# Side-chain variants of a minibinder against a phage tail protein

The target was a phage tail protein from Actinomycetes, possibly a single domain of it.

Target sequence: MALSVSSMLALTLRFHVSVDGVDLGGWARCKGLAVKFNPVKVKEGANYLYEPLLPGHLEYPEVTLERAMDKAGAESVQKWLRGRANGWVQSMFGAPGGTAQITLYDARAQEVSSWQLRNVYPSAWKGPDLDAMTLGIAIESLTLVHEGFL

Starting binder sequence: SSSREFDLSPATRAKLRRFFRERGIDSLDGFSADELAELADAFAELPDVDEDEARNFALFLDILFDA

The two are predicted to dock like this:
Amino acid sequence: MALSVSSMLALTLRFHVSVDGVDLGGWARCKGLAVKFNPVKVKEGANYLYEPLLPGHLEYPEVTLERAMDKAGAESVQKWLRGRANGWVQSMFGAPGGTAQITLYDARAQEVSSWQLRNVYPSAWKGPDLDAMTLGIAIESLTLVHEGFL
Amino acid sequence: SSSREFDLSPATRAKLRRFFRERGIDSLDGFSADELAELADAFAELPDVDEDEARNFALFLDILFDA
């Protein structure tokens, strides 16, 4: 079973996203708000009978946002992408990226939960596709990498 | 199709990090459109960079720098 009834109900909630105060708008889906621990092998003197499991560096899955495309939303994301160009190269070498806030609202516009992601930069974006717009609703997606939760 | 998109895979990002380090590039601020095109061509010519990785770097530059 890929989805539970509880998971399907949560998918009707709305996500609002901003990065460094720049409003990227509302998104219908948000995937990848998680953390993964990768154990690191540790050499301890002459002790080879036991290899301790220590937290290695934490790995964070990419966060993927999806919504039905509108022109204003795509222009806002593209403007944000262009404004972060220098930060993108520098973030590949460990320089601080932006801080994203992702807030989940219920149907009554009440905050259900929020996440702050540190050192955020986009790794993928799919804006309007003219062929998809001709055939129906275009889907915009934005993929973010980050270095942890605040 | 004429969609605007890019997808920098983890493998592509690792190769870009090495590529920028080897060239001493820590910012693309002030690069001209011609310089960005030359950078995209240089990345594409690396022996371990495949066609999809090269294309996505060129798309990334086009979208971010409006080149």
């Amino acid at each position: 079973m890929a989805l539970s009834v509880s998971s399907m109900l949560a998918l009707t909630l709305r996500f609002h996203v901003s990065v460094d105060g720049v409003d990227l708008g509302g998104w219908a889906r948000c995937k990848g708000l998680a953390v993964k621990f990768n154990p690191v092998k540790v050499k301890e003197g002459a002790n080879y009978l036991y290899e301790p499991l220590l937290p290695g560096h934490l790995e964070y899955p990419e966060v993927t946002l999806e919504r039905a495309m509108d022109k204003a939303g795509a222009e806002s994301v593209q403007k944000w992408l262009r404004g972060r160009a220098n930060g993108w190269v520098q973030s590949m070498f460990g320089a601080p990226g932006g801080t994203a806030q992702i807030t989940l609202y219920d149907a009554r516009a009440q905050e259900v939960s929020s996440w702050q992601l540190r050192n955020v930069y986009p790794s993928a974006w799919k804006g309007p596709d003219l062929d998809a717009m001709t055939l129906g609703i275009a889907i915009e997606s934005l993929t973010l990498v980050h270095e942890g939760f605040l | 199709s004429s969609s605007r998109e890019f997808d920098l895979s983890p493998a592509t990002r690792a190769k870009l990090r090495r590529f920028f380090r080897e060239r001493g590039i820590d910012s693309l601020d002030g690069f001209s459109a011609d310089e960005l095109a030359e950078l995209a061509d240089a990345f594409a010519e690396l022996p371990d960079v495949d066609e999809d990785e090269a294309r996505n770097f060129a798309l990334f530059l086009d979208i971010l720098f409006d080149a």

All structures and effects described here were obtained by computation, and none was measured experimentally.

## 1. S2T/F60H

The predicted effect of S2T/F60H was strongly negative. In the starting design, binder Phe60 in helix 3 lay against target Trp88, while binder Ser2 only grazed target Leu130. The variant could not be placed reliably on the target. A more polar ring may have suited the tryptophan poorly, but the edits were not separated.

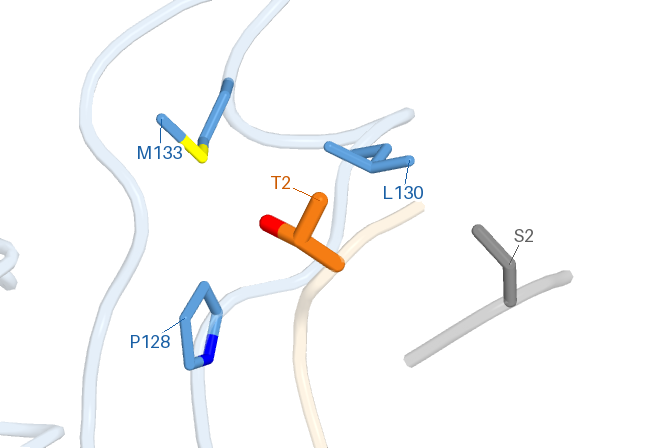
S2T overlaid on the earlier pose, with the old side chain gray, the new one orange, and target Pro128, Leu130 and Met133 blue. Dashes in these pictures mark polar contacts in a single prediction; the text counts only contacts that most of the models share.

## 2. S3Y

S3Y was predicted to be tolerated, without benefit, and was not retained. Binder Ser3, in the N-terminal loop, had rested against target Asp129, whereas the tyrosine found no stable partner. A new contact between binder Ser2 and target Leu130 may have offset the loss.

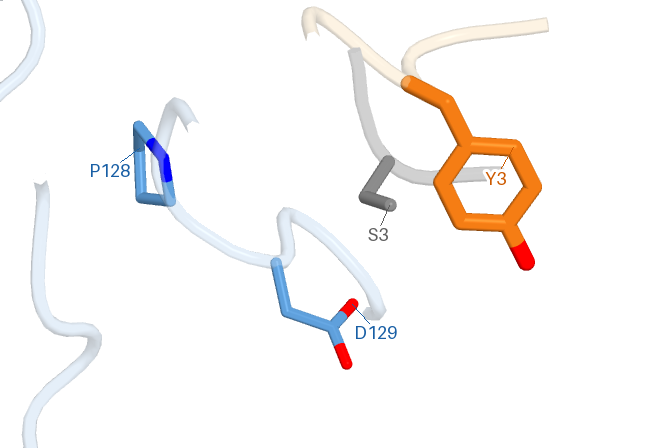
S3Y beside target Pro128 and Asp129.

## 3. E5W/R17Y

E5W/R17Y was computed to be highly unfavorable. Glu5, on the binder's strand, had lain against target Lys126. Binder Arg17, in helix 1, had contacted target Met92 and Phe93 and hydrogen-bonded to the Met92 backbone. Bulky rings may have been poor substitutes for these flexible, charged side chains, but no dependable pose emerged to show this.

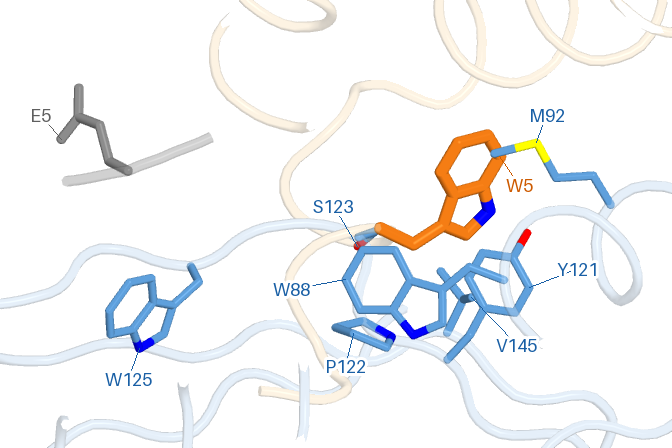
E5W overlaid on the earlier pose, with target residues including Trp88, Tyr121 and Trp125.

## 4. S3Y/L64A

The S3Y/L64A variant was predicted to bind more tightly and became the working design. Binder position 3 exchanged target Asp129 for Lys126, whose long aliphatic chain can support an aromatic ring. Binder Ala64 kept only a trace of the leucine's packing against target Leu81 and Ala85, while the backbone of binder Asp66 gained a hydrogen bond to target Arg82. Since S3Y alone had been neutral, the benefit may have depended on the combination.

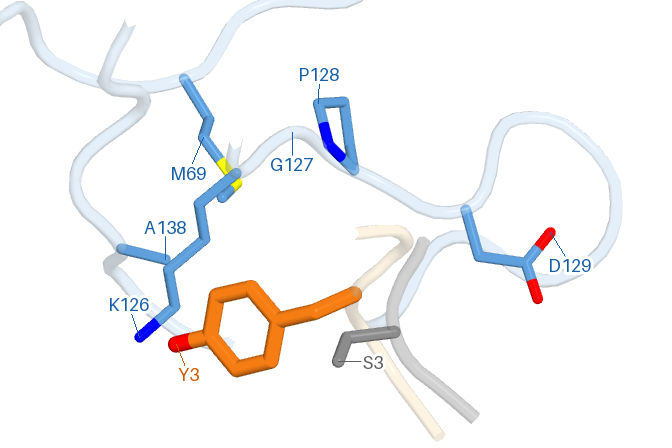
S3Y among target residues including Lys126, Gly127, Pro128 and Asp129.

## 5. I25K

I25K was predicted to be severely damaging. Binder Ile25, in a loop, had only brushed target Val89 and Phe93, and the lysine made no lasting contact. Binder Asp26 lost target Phe93, and binder Asp66 lost its backbone hydrogen bond to target Arg82. Replacing a hydrophobic side chain with a charged one may have unsettled the loop.

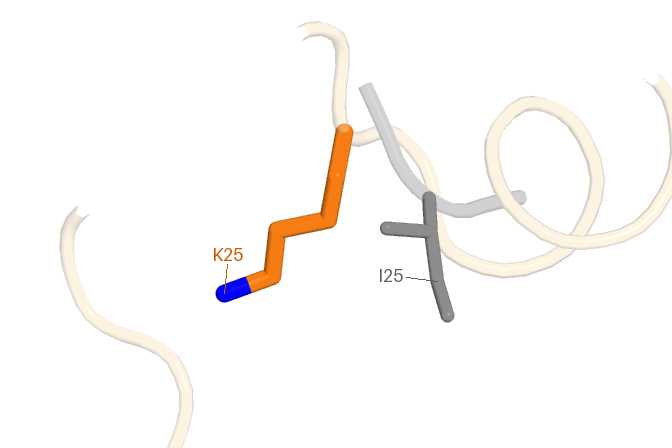
I25K, with the old binder overlaid on the new pose and no target residue near enough to draw.

## 6. D29E/A67L

D29E/A67L had a positive predicted effect, and both edits were carried forward. Binder Asp29 had hydrogen-bonded to target Asn86, whereas Glu29 simply leaned against it. Binder Leu67 lost the alanine's faint contact with target Arg82. These local changes did not explain the gain. Farther away, binder Tyr3, Arg13 and Arg17 reached target Ile137, Tyr121 and Phe93, respectively, although other contacts disappeared.

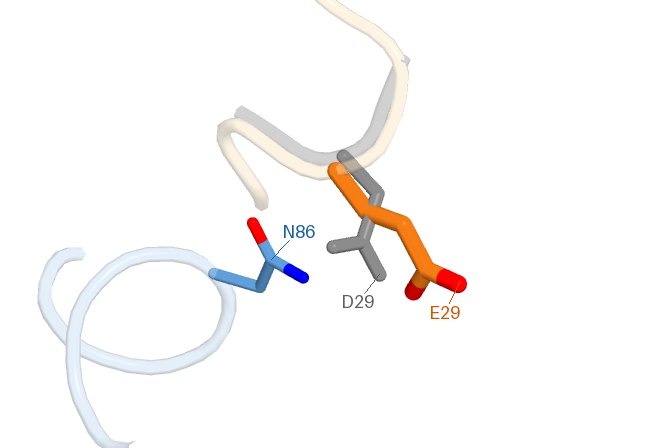
D29E next to target Asn86.

## 7. S2G/D26R

S2G/D26R was computed to be neutral and was not adopted. Binder Gly2 preserved the serine's main-chain hydrogen bond with target Asp129, an interaction that needs no side chain. Binder position 26 traded a backbone hydrogen bond to target Gln90 for packing against Phe93, apparently an even exchange.

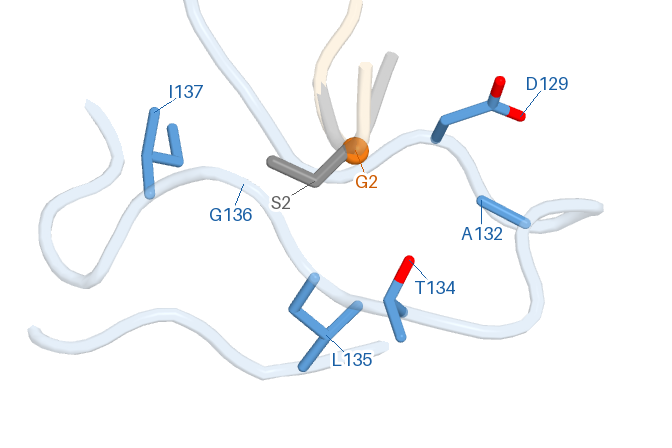
S2G near target residues including Asp129, Ala132 and Ile137.

## 8. R4E/D66L

With R4E/D66L, the binder was predicted to bind far more weakly. Binder Glu4 kept the main-chain bond to target Gly127 and gained a hydrogen bond to Gln78, but lacked the arginine's contact with Asp129. Binder Leu66 scarcely reached target Arg82, with which the aspartate had formed a salt bridge. Loss of that charge pair was a plausible cause, though the charge reversal at position 4 could also have contributed.

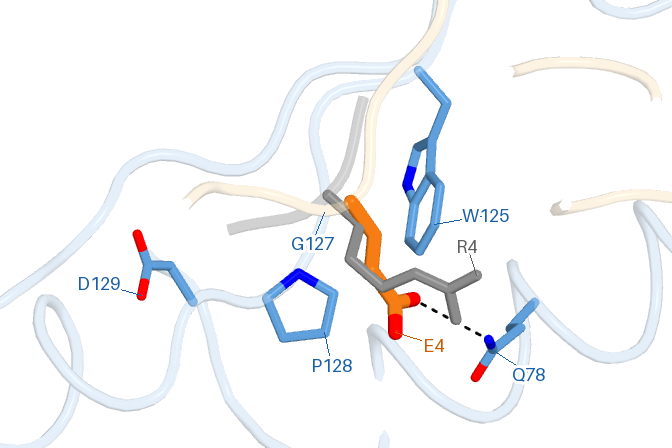
R4E with target residues including Gln78, Gly127 and Asp129.

## 9. A64L

A64L, which restored the starting residue, was predicted to be advantageous and entered the working design. Where binder Ala64 had made only glancing contact, leucine packed against target Leu81, Ala85 and Trp88, probably filling this hydrophobic helical surface better. The result suggested that the gain in variant 4 had not reflected a general preference for alanine.

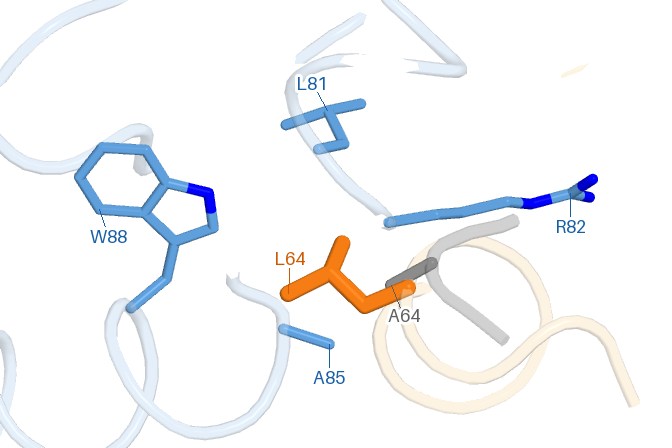
A64L facing target Leu81, Arg82, Ala85 and Trp88.

## 10. I63L/F65L

The computed effect of I63L/F65L was very unfavorable. Binder Leu63 still met target Trp125 but lacked the isoleucine's backbone hydrogen bond to Arg82. Binder Phe65 had covered target Ala85 and Val89, and leucine held neither. Shape and reach therefore seemed to matter in helix 3 beyond hydrophobicity alone, although neither edit could be singled out.

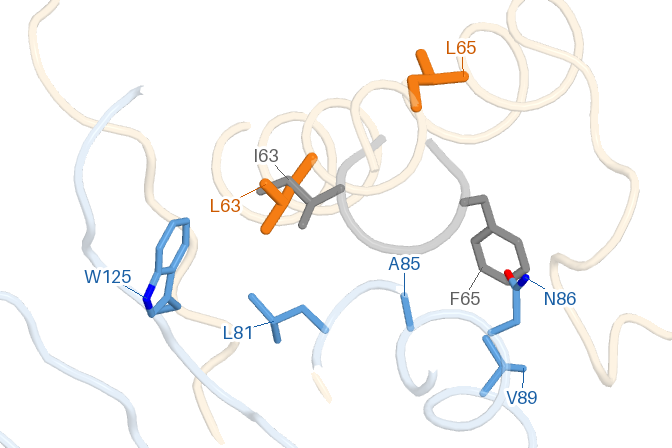
I63L/F65L with target Leu81, Ala85, Asn86, Val89 and Trp125.

## 11. Y3E/E29Q

Y3E/E29Q had a large negative predicted effect. Binder Tyr3 had lain along target Lys126, but glutamate formed no persistent contact despite its complementary charge. Binder Gln29 touched target Asn86 without the earlier backbone hydrogen bond, and binder Arg13 lost its hydrogen bond to target Tyr121. Any of these losses could have mattered.

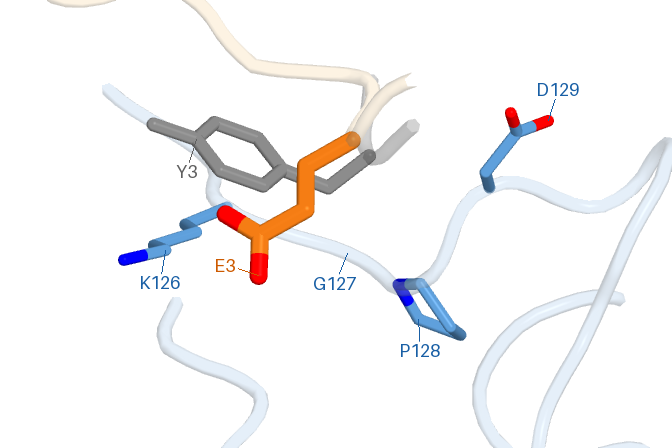
Y3E beside target Lys126, Gly127, Pro128 and Asp129.

## 12. D7H

D7H left predicted binding essentially unchanged and was not kept. At this position on the binder's strand, aspartate and histidine both rested on target Ala124, suggesting that the contact did not require a negative charge.

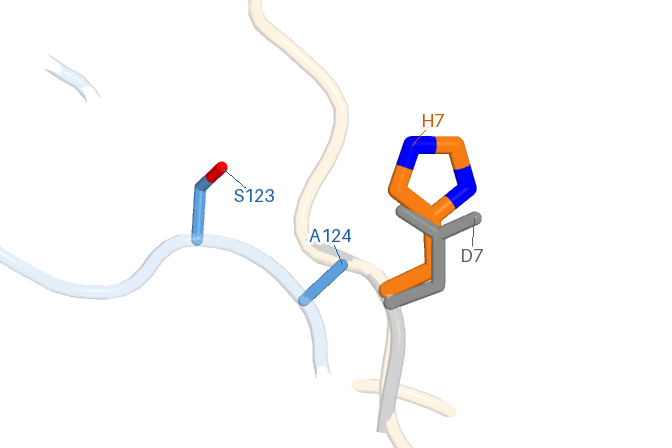
D7H alongside target Ser123 and Ala124.

## 13. R4D/E5Y

Much weaker binding was predicted for R4D/E5Y. Binder Asp4 removed a positive charge from the vicinity of target Arg82, but lost the main-chain hydrogen bond with Gly127. Binder Tyr5 remained on target Lys126, which gained a salt bridge to binder Asp7 and lost binder Tyr3. Disturbed backbone pairing may have outweighed the better charge match.

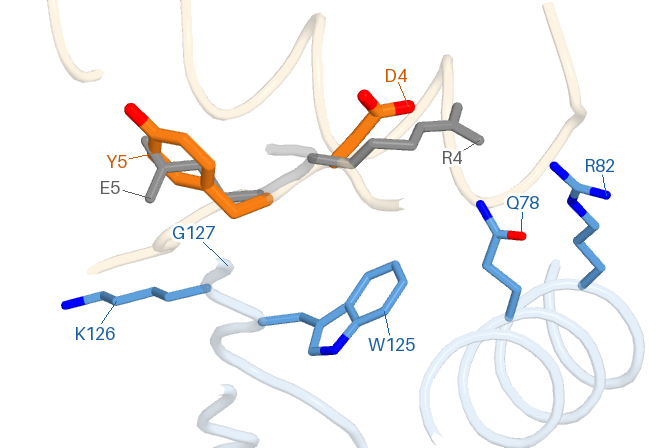
R4D/E5Y with target residues including Arg82, Lys126 and Gly127.

## 14. L16V

L16V was predicted to be highly damaging. Binder Leu16 had only skimmed target Met92 and Phe93, and valine actually packed against Met92, so the local contacts did not explain the penalty. A shorter, β-branched residue may have disturbed helix 1 or its seating in the binder. The distant contact between binder Tyr3 and target Lys126 was also lost.

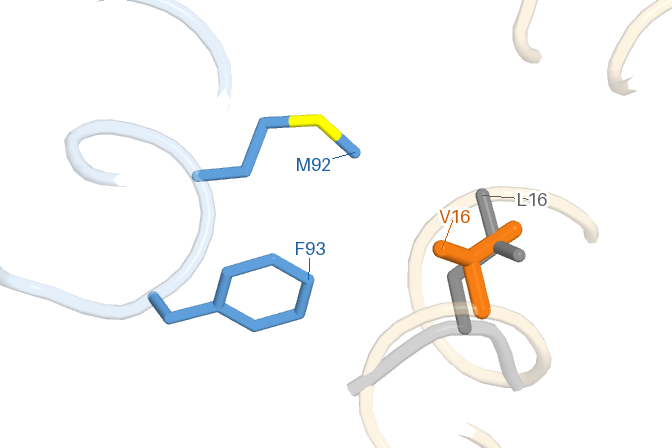
L16V near target Met92 and Phe93.

## 15. F65Y

F65Y was computed to be unfavorable. Binder Tyr65 stayed against target Ala85 and added hydrogen bonds to its backbone and to Asn86, but gave up the phenylalanine's contact with Val89. Binder Arg13 and Arg17 also lost hydrogen bonds to target Tyr121 and Met92, respectively. The new bonds may not have repaid these losses and the cost of desolvating a hydroxyl.

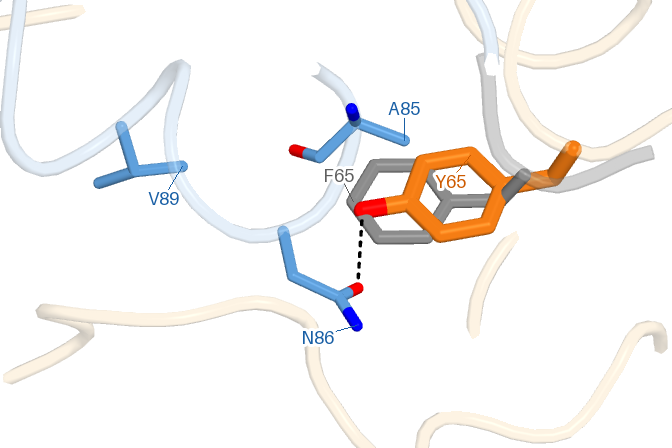
F65Y facing target Ala85, Asn86 and Val89.

## 16. P10V

P10V was predicted to be tolerated but offered no advantage, so the working design stood. Binder Pro10, in helix 1, had made marginal contact with target Glu62, and valine had no consistent partner, as would fit a peripheral position.

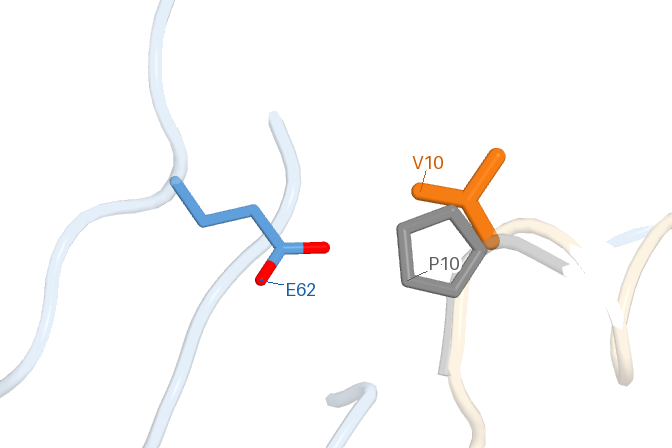
P10V near target Glu62.

## The final design and the target's preferences

The best design overall was variant 9, which differed from the start by S3Y/D29E/A67L and was predicted to bind far more tightly.

Final binder sequence: SSYREFDLSPATRAKLRRFFRERGIDSLEGFSADELAELADAFAELPDVDEDEARNFALFLDILFDL

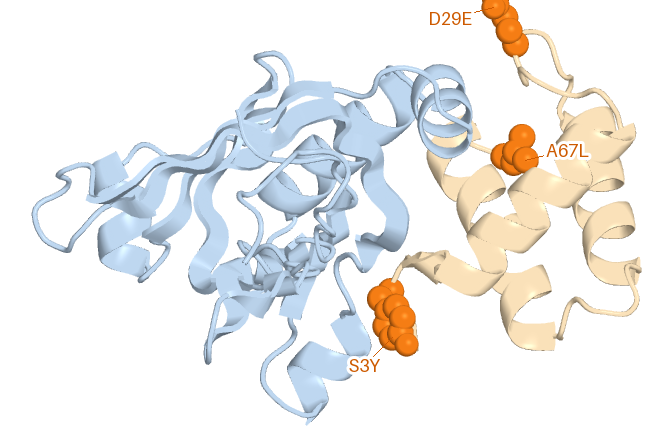
The final complex, with the target pale blue, the binder pale orange and side chains that differ from the start as orange spheres.

The predictions favored a binder that paired its backbone with the target's strand and adjoining loop, through binder Arg4, Phe6 and Leu8 against target Gly127, Trp125 and Ser123. Around this pairing, binder Phe6 covered target Leu81 and Trp125, binder Tyr3 offered a ring to target Lys126, and binder Arg13 formed a salt bridge with target Glu62.

On the target's helical surface, the predictions favored large nonpolar side chains, most clearly binder Leu64 against target Leu81, Ala85 and Trp88, and binder Phe65 against target Ala85 and Val89. Binder Phe20, Leu28 and Phe60 extended this patch. At its edges, the preferred design kept binder Asp66 paired with target Arg82, binder Arg17 bonded to the backbone of target Met92, and binder residues 27 to 29 hydrogen-bonded to target Asn86, although no single edit isolated these roles.

Binder positions 7 and 10 accepted the substitutions tried. The predictions argued against lysine at binder position 25, valine at 16 and tyrosine at 65. Less conclusively, because the edits came in pairs, they also disfavored acidic residues at binder positions 3 and 4 and the replacement of binder Arg17, Phe60 or Asp66.